Nanobody mutations against a cyanobacterial four helix bundle protein

Target, a four helix bundle protein from Cyanobacteriota (possibly one domain of it): MDDSLQQQSFEFALSIVRLYKKLQARQELIISPQLLRSGTRIGLLIEEAFVAPVPQQSKQIDIAKQEARETYYWLRLLQASRLADVDVTPEITQVKQLLHLIAERESPRESSGKSSSKSSSKSLTTGN

Starting nanobody, numbered sequentially along the chain: EVQLVESGGGLVQAGGSLRLSCVASGITVSTAKLAWYRQPPGNERDWVATIKDDSITYADSVKGRFTVSRDNAKNTLYLQMNSLEPEDTATYYCWDDDDRIWGQGTLVTVSS

Backbone model:
């Protein structure tokens, strides 16, 4: 079975590495390291989930979701601040697609079982 | 100087097909990381598909309907769009990831 999430998360990590190199060349040294870490961890966590025992798979997916949300924040901050004259629209678009795919894999929208948001004590921010 | 020129857009009825072209100069299409994006009227630019070497990935909304290919002799990237729906109405852009350059775009309008 082809797994679009695993394929797209790895391709995204490659895109983030290439973006990081361009940001470094433009002397953006503050946001880019944060972006590199969070952006490449999404795919790492997705791959770990695929080999994990079934009870642990949702935990890895939840962590990957958090990393994707963080990556989205760094990309938006970089774009809005104009710190490094670099258009990161492609990476913003890709991470939004990853968040969509992650949401579909966790559960059909909500509620079946572990409600995506609210029941575990993850303290809250948001859900999962 | 790197340039990307899209063409092939137009008006098509729902269910129809259209092939877009992106002719590149200043880069070699066979080795570049290239992508198609689209921007629906009044909306953000969305990713459609990416090609690098032999690897092609598609957005879920177009998977099975759109196909990316390239002709290295013509230094051209293609997007074959089948089973078009009104929601596919957008300006379509070619993107060169290495140089971070957009083409000018070509408009596709799908009428119901």
């Amino acid at each position: 079975m082809d797994d679009s999430l695993q394929q797209q998360s790895f391709e995204f990590a490659l895109s983030i590495v290439r973006l990081y190199k361009k940001l470094q060349a433009r002397q953006e040294l503050i946001i880019s390291p944060q972006l590199l870490r969070s952006g490449t961890r999404i795919g790492l966590l997705i791959e770990e989930a695929f080999v994990a025992p079934v009870p642990q798979q949702s935990k890895q997916i939840d962590i990957a979701k958090q990393e994707a949300r963080e990556t989205y924040y760094w990309l938006r901050l970089l774009q809005a601040s104009r710190l490094a004259d670099v258009d990161v629209t492609p990476e913003i678009t890709q991470v939004k697609q990853l968040l969509h795919l992650i949401a579909e894999r966790e559960s059909p929208r909500e509620s079946s079982g572990k409600s995506s948001s609210k029941s575990s004590s993850k303290s809250l921010t948001t859900g999962n | 100087e790197v340039q990307l020129v899209e063409s092939g857009g137009g008006l098509v009825q729902a269910g129809g097909s259209l092939r877009l072209s992106c002719v590149a100069s200043g880069i070699t299409v066979s080795t570049a990381k290239l992508a198609w994006y689209r921007q629906p009227p009044g909306n953000e630019r969305d990713w459609v598909a990416t090609i690098k070497d032999d690897s092609i990935t598609y957005a879920d909304s177009v998977k099975g309907r759109f196909t990316v290919s390239r002709d290295n002799a013509k230094n051209t990237l293609y997007l074959q769009m089948n089973s078009l729906e009104p929601e596919d109405t957008a300006t379509y852009y070619c993107w060169d990831d290495d140089d971070r350059i957009w083409g000018q775009g070509t408009l596709v309008t799908v009428s119901s």

Every structure, gain, loss and unchanged result here is computed rather than measured.

1. Y58->F in CDR2 is predicted to be neutral. The nanobody's Y58 makes a backbone hydrogen bond with target Q8, whereas F58 keeps the ring, drops the hydroxyl and has no steady target contact. That bond therefore looks dispensable. The starting design remains the reference, the best design so far.

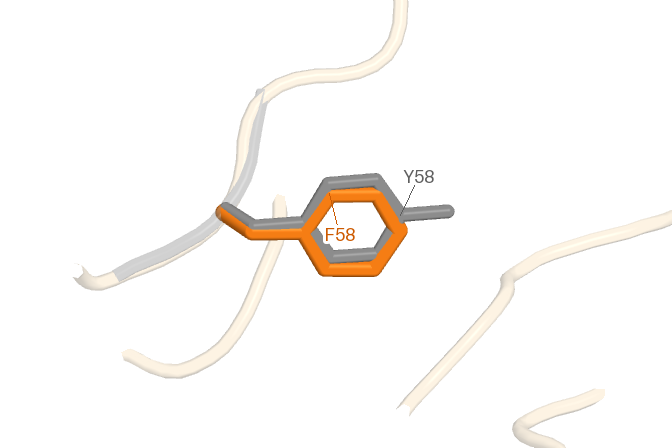
Y58->F with the old binder laid onto the new pose, in the close-up colours of gray for the old side chain, orange for the new and blue for target residues, none of which is near enough to draw here. In every panel, a dashed line is a polar contact in that particular model; the discussion ignores those that don't recur across predictions.

2. T50->N and S55->L, both in CDR2, are together expected to make little difference. T50 grazes target Q94, and N50 grazes both Q94 and E11. S55 hydrogen bonds to E11, which the nonpolar L55 only brushes. Either that bond matters little or the two mutations offset each other, and neither is kept.

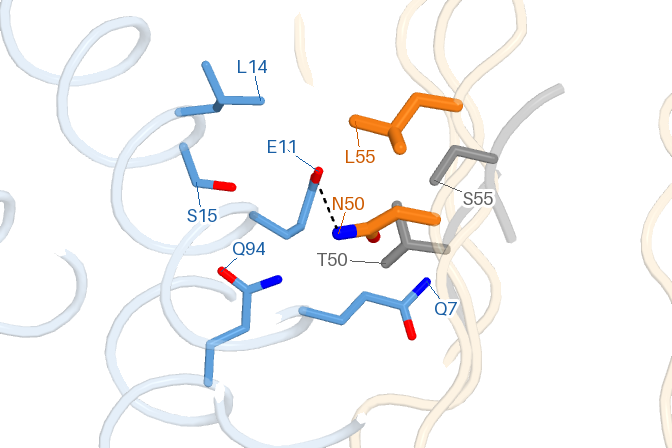
T50->N and S55->L with target Q7, E11, L14, S15 and Q94.

3. R100->G in CDR3 is predicted to be deleterious. The arginine lies against target K22 and V86, hydrogen bonds to the backbone of D87 and forms a salt bridge with E91. Glycine has no side chain to do any of this, and the variant cannot be placed reliably on the target. R100 stays.

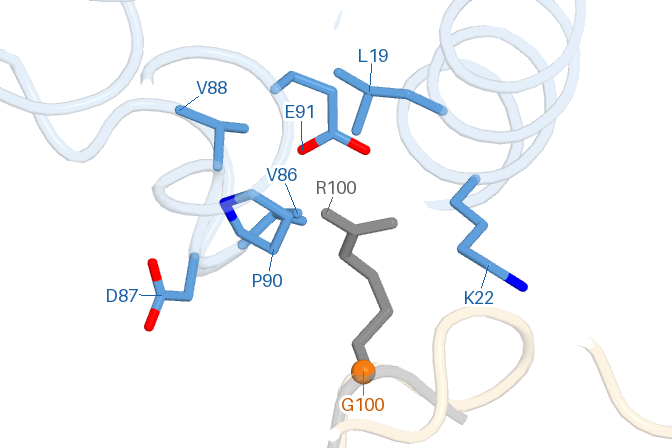
R100->G laid onto the reference pose, with target L19, K22, V86, D87, P90 and E91.

4. R100->Y is expected to hurt, and the modelled binding mode becomes uncertain. Tyrosine offers bulk and a hydroxyl, but it cannot replace arginine's salt bridge with target E91. Filling the space is apparently not enough, so the reference stands.

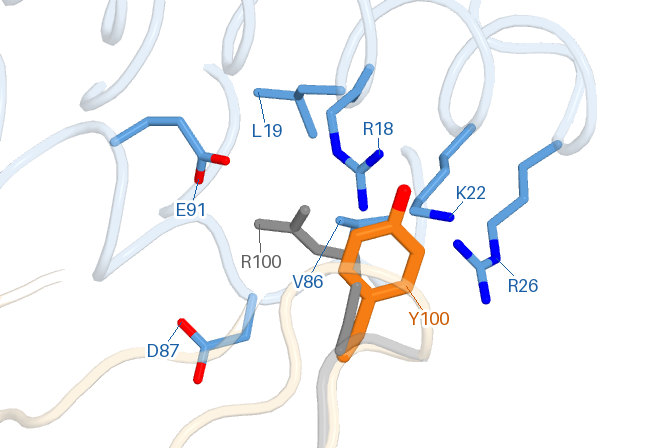
R100->Y laid onto the reference pose, with target R18, L19, K22, V86, D87 and E91.

5. Combining D98->W and R100->V in CDR3 is predicted to be deleterious. D98 has a salt bridge with target R18 and a backbone hydrogen bond with K22, while R100 pairs with E91. Two charged residues become hydrophobic beside a highly charged patch, and no dependable pose emerges. This variant cannot divide the blame between them, and both are dropped.

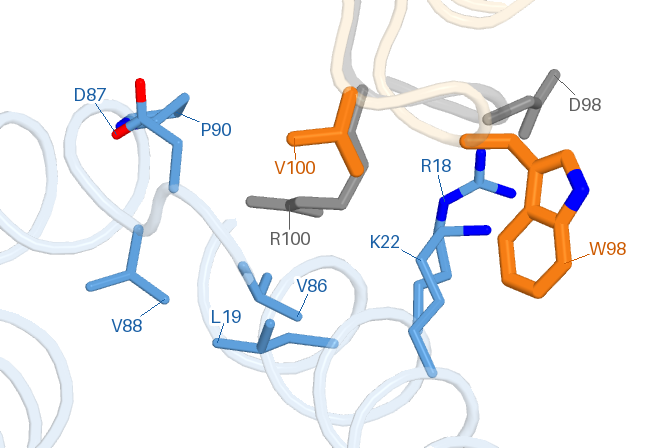
D98->W and R100->V laid onto the reference pose, with target R18, L19, K22, V86 and D87.

6. D98->Y with R100->K is expected to hurt, again leaving the pose unresolved. Lysine keeps the positive charge but lacks arginine's flat guanidinium group, which can donate hydrogen bonds in several directions. Tyrosine also removes the acidic partner of target R18, so the loss cannot be pinned on lysine. Neither is carried forward.

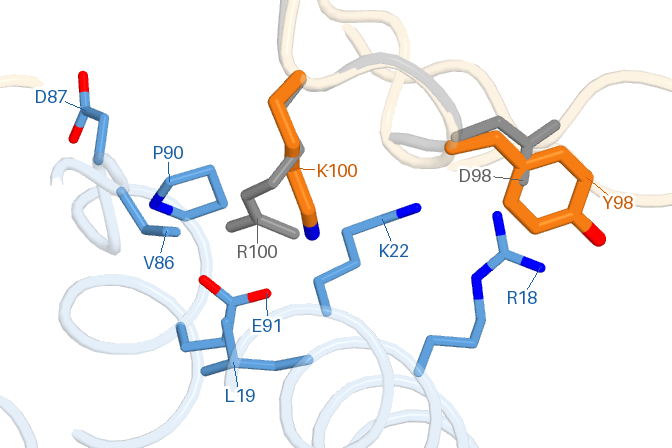
D98->Y and R100->K laid onto the reference pose, with target R18, K22, V86, D87 and E91.

7. R100->V alone is predicted to be deleterious. Valine is short and nonpolar, unable to bond with target D87 or E91 as arginine does, and the complex has no well-defined arrangement. This mutation could account for the result of variant 5 by itself, which leaves the effect of W98 unknown. The reference is unchanged.

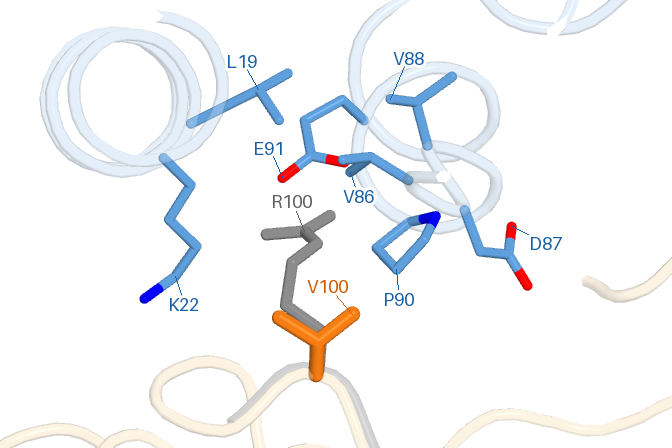
R100->V laid onto the reference pose, with target L19, K22, V86, D87, P90 and E91.

8. K52->Y in CDR2 is expected to help. K52 has no steady target contact, and Y52 lightly touches target R18. So faint a contact hardly explains the gain, though removing a positive charge near an arginine and offering it an aromatic ring may contribute. This variant becomes the reference.

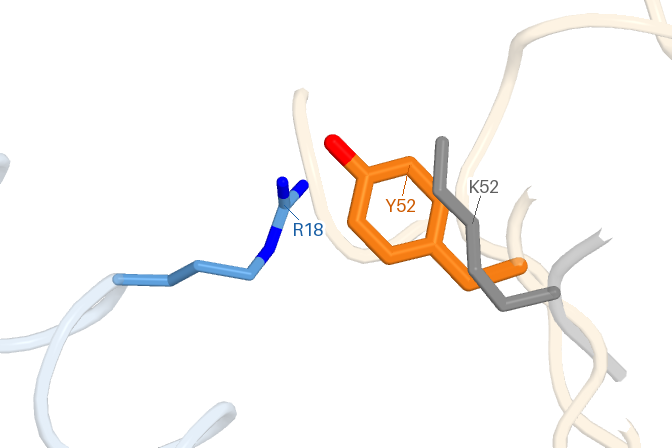
K52->Y with target R18.

9. For I56->T in CDR2, the predicted effect is neutral. I56 makes no lasting contact, and the smaller, more polar threonine only skims target Q7. The position seems to sit at the margin of the interface, and I56 is retained.

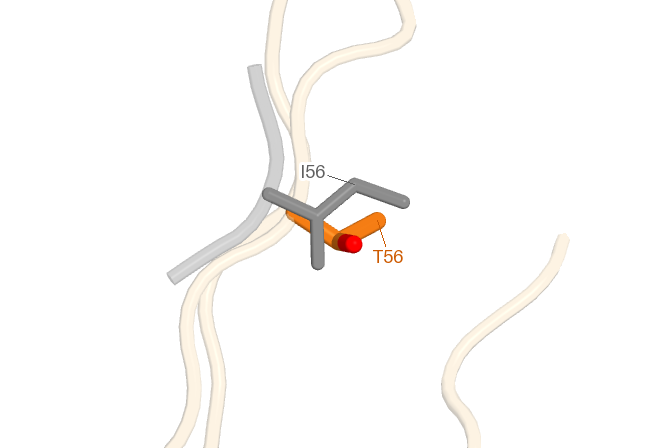
I56->T, with no target residue near enough to draw.

10. D97->E in CDR3 is predicted to be deleterious. In the reference, D97 forms salt bridges with target R18 and K22, although it also lies near the like-charged E91. E97 loses both bridges, instead hydrogen bonding to S15 and resting against S15 and R18, with E91 still close. The extra methylene seems to misplace the carboxylate while preserving the repulsion. A new hydrogen bond from the nanobody's Y52 to R18 does not compensate, and D97 stays.

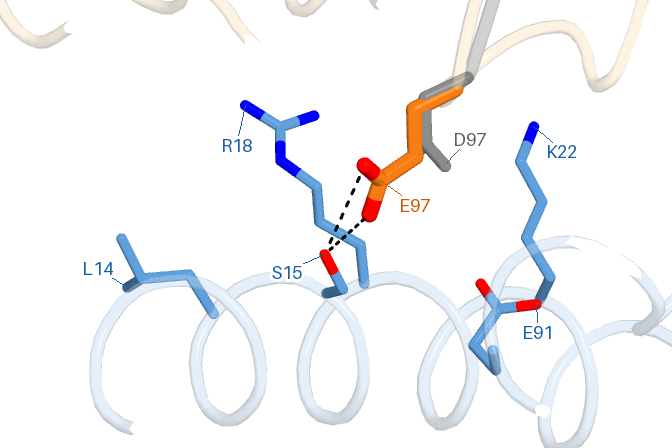
D97->E with target L14, S15, R18, K22 and E91.

11. W95->Y in CDR3 is expected to hurt badly. The tryptophan rests on target P90, a typical pairing of an aromatic face with a proline ring. With tyrosine there is no trustworthy pose, which suggests that the broader indole is needed to cover P90 or support the loop. The reference keeps W95.

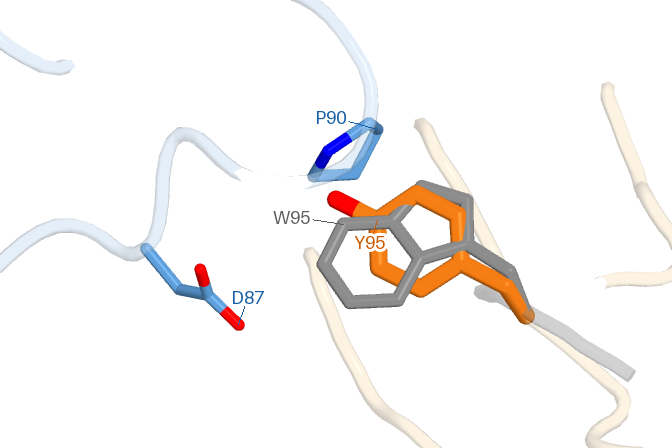
W95->Y with target D87 and P90.

12. K33->Y in CDR1 together with D97->N in CDR3 is predicted to be beneficial. K33 hydrogen bonds to target S15 but presses against the like-charged R18. Y33 keeps contact with R18 without that repulsion, lies against E11, and hydrogen bonds to E11 and the S15 backbone. N97 gives up the salt bridges to R18 and K22, escapes the repulsion from E91 and hydrogen bonds to S15. Elsewhere, the nanobody's Y52 now packs against and hydrogen bonds to R18, and its T57 bonds to target Q7. Relief of two charge conflicts is a plausible explanation, but neither mutation can be credited alone. Both enter the reference.

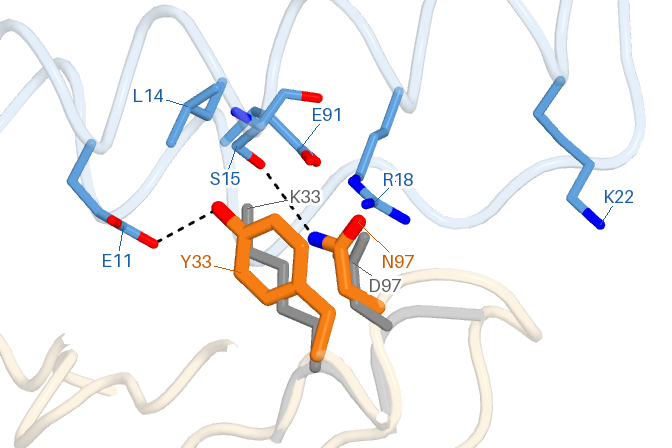
K33->Y and D97->N with target E11, L14, S15, R18, K22 and E91.

13. Y33->D is predicted to be strongly deleterious. Aspartate gains a salt bridge with target R18, but it loses tyrosine's hydrogen bonds to E11 and S15 and puts a negative charge beside E11. The nanobody's Y52 also loses its hold on R18, and T57 its bond to Q7, while R100 picks up contact with target L19. With E11 on one side and R18 on the other, either charge at position 33 meets a like charge, which may be why a neutral ring suits it. Y33 is kept.

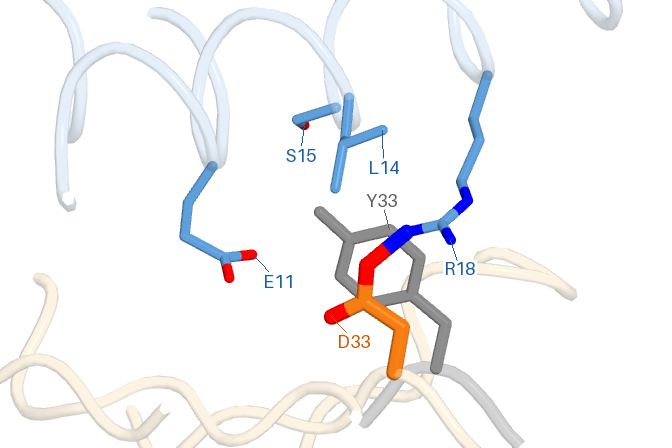
Y33->D with target E11, L14, S15 and R18.

14. N97->E is expected to hurt severely. It replaces the amide that hydrogen bonds to target S15 with a longer, charged side chain, and the pose can no longer be assigned with confidence. As in variant 10, extra length and a negative charge near target E91 are the likely problems. N97 stays.

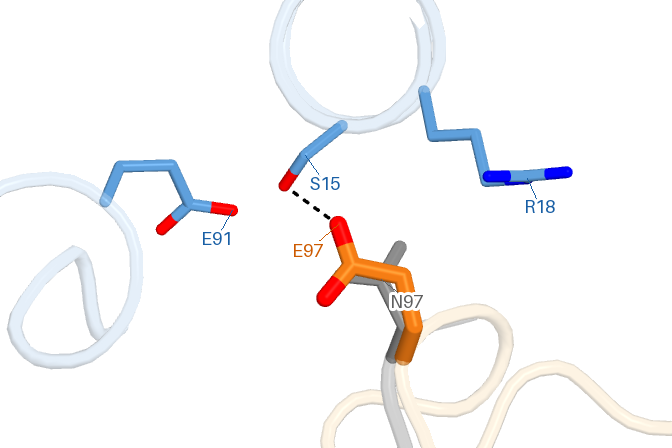
N97->E with target S15, R18 and E91.

15. R100->Y, this time in the reference carrying Y33, Y52 and N97, is predicted to be highly deleterious. R100 still contacts target K22, V86, D87 and E91, and without it no convincing pose is found. The gains elsewhere evidently do not make the arginine expendable, so it remains.

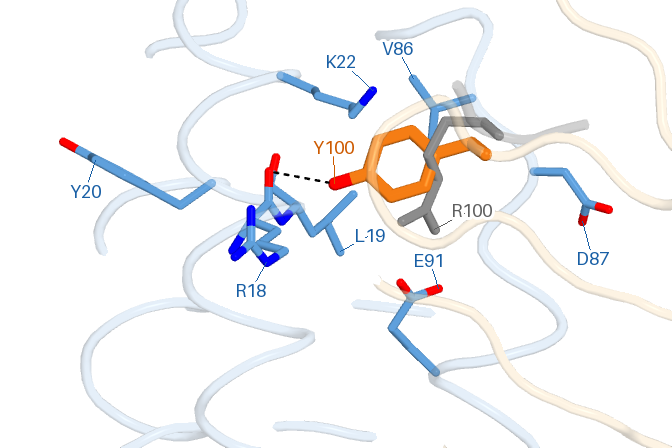
R100->Y with target R18, L19, K22, V86, D87 and E91.

16. With R100->I, the expectation is that the mutation hurts a great deal. Isoleucine might mimic the arginine's nonpolar stem against target V86, but it offers nothing to the D87 backbone or E91, and the nanobody's placement is again uncertain. The replacements so far point to a need for both reach and a charged, hydrogen-bonding tip. The reference stands.

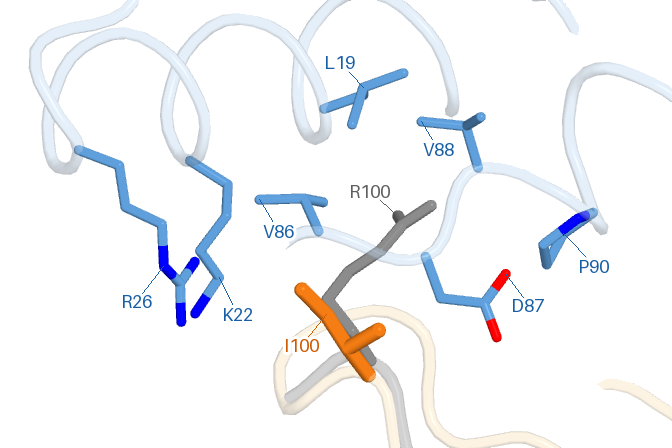
R100->I laid onto the reference pose, with target L19, K22, V86, D87 and P90.

17. D98->Q in CDR3 is predicted to be beneficial. D98 lies against target R18 and forms a salt bridge with it, whereas Q98 makes only glancing contact, and the pose shifts. The nanobody gains a hydrogen bond from Y33 to target Q94, along with packing of W47 on Q97 and Y52 on F10. It loses Y33's packing on R18, the salt bridge from its E44 to target K96, and the backbone hydrogen bond from its R45 to T93. The benefit probably comes from the overall repositioning, since the local contact gets sparser. Q98 joins the reference.

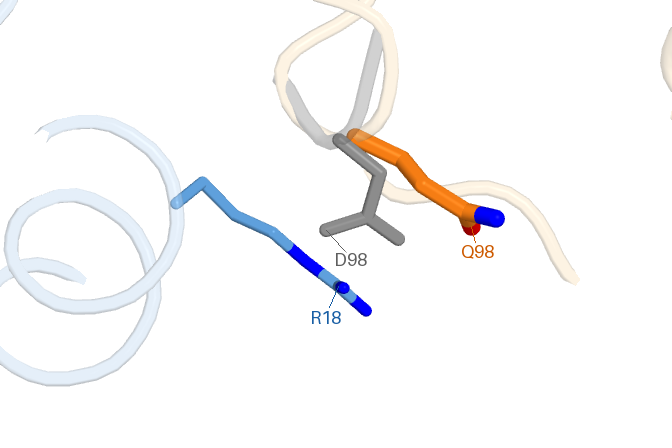
D98->Q with target R18, the old binder laid onto the new pose.

18. N97->H is expected to hurt substantially. N97 touches and hydrogen bonds to target S15. H97 keeps the hydrogen bond and packs against Q94 instead, while the nanobody's Y33 gains a bond to S15. These contacts do not explain so large a loss, although glutamate and histidine both faring poorly suggests that the site prefers a compact side chain. N97 is retained.

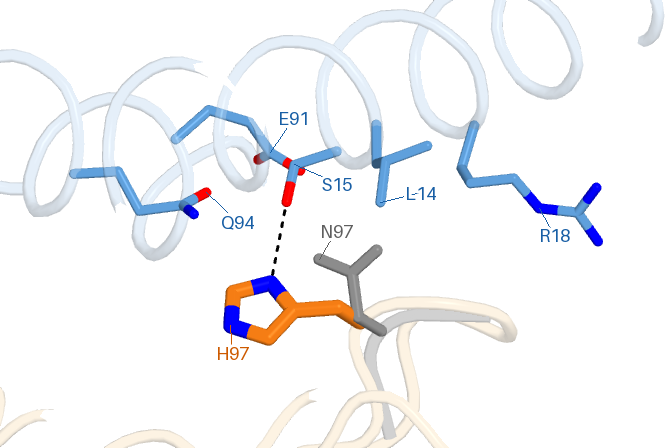
N97->H with target L14, S15, R18, E91 and Q94.

19. D53->R in CDR2 is expected to help. D53 has no steady target contact, and R53 just reaches target Q7 and E11. The pose shifts, so that framework Y37 packs against target T89, R45 forms a salt bridge with D87 and W47 rests on T93. Meanwhile Y33 loses its packing on target E11 and L14 and its hydrogen bond to the E11 backbone. A positive charge near E11 may favor the new orientation, although R53 forms no salt bridge itself. This variant becomes the reference.

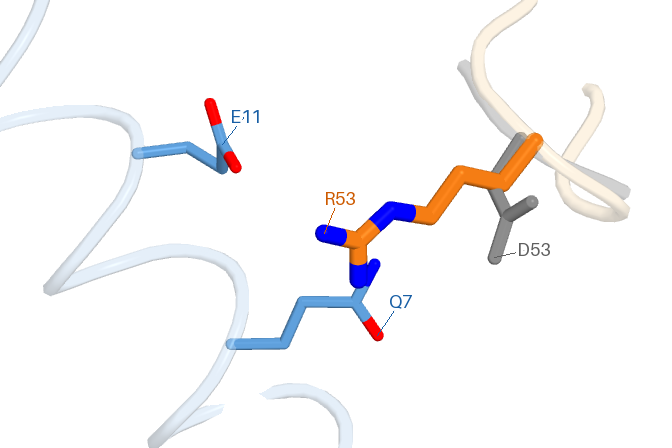
D53->R with target Q7 and E11, the old binder laid onto the new pose.

The best design overall carries K33->Y, K52->Y, D53->R, D97->N and D98->Q. It is predicted to be far better than the start, with a confidently modelled interface.

Final nanobody: EVQLVESGGGLVQAGGSLRLSCVASGITVSTAYLAWYRQPPGNERDWVATIYRDSITYADSVKGRFTVSRDNAKNTLYLQMNSLEPEDTATYYCWDNQDRIWGQGTLVTVSS

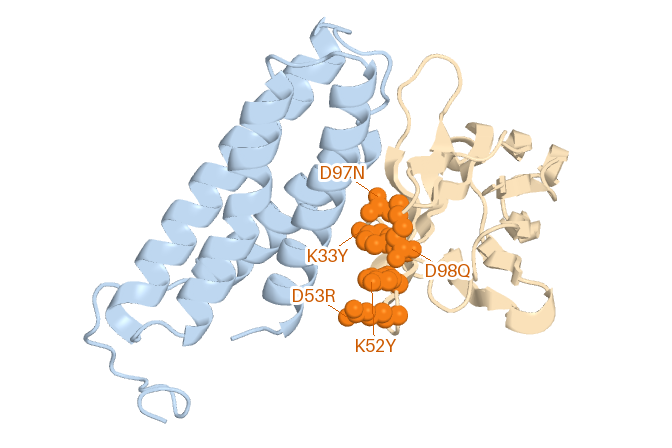
The final complex, with the target in pale blue, the nanobody in pale orange and the side chains that differ from the start as orange spheres.

The predictions favor a binder that covers the target's helical stretch from T89 to Q97 with aromatic side chains. In the final model, the nanobody's Y37, W95 and W102 gather on target P90, Y37 also touches T89, and W47 covers T93 and Q97. Only W95 is tested among these, and even tyrosine is a poor substitute. Beside this patch, the acidic residues are met by arginines. Framework R45 pairs with target D87, while R100, the best-supported requirement, bridges to E91, bonds to the D87 backbone and lies against R18 and L19.

Along the target helix bearing E11, S15 and R18, the predictions mostly favor neutral residues that can hydrogen bond. The nanobody's Y52 packs against and bonds to E11, the compact N97 links target S15 and Q94, and Q98 rests on R18 with a backbone hydrogen bond. Tyrosine at 33 and arginine at 53 belong to the favored design, although neither has a firm contact in the final pose. The mutations tried at 50, 55, 56 and 58 change little.

The changes to avoid, by these predictions, are replacing R100 or W95, putting glutamate or histidine at 97, and putting aspartate at 33. A salt bridge to target R18 is not worth pursuing for its own sake, since the variant that adds one at 33 is expected to be much worse and the variant that removes one at 98 is expected to be better.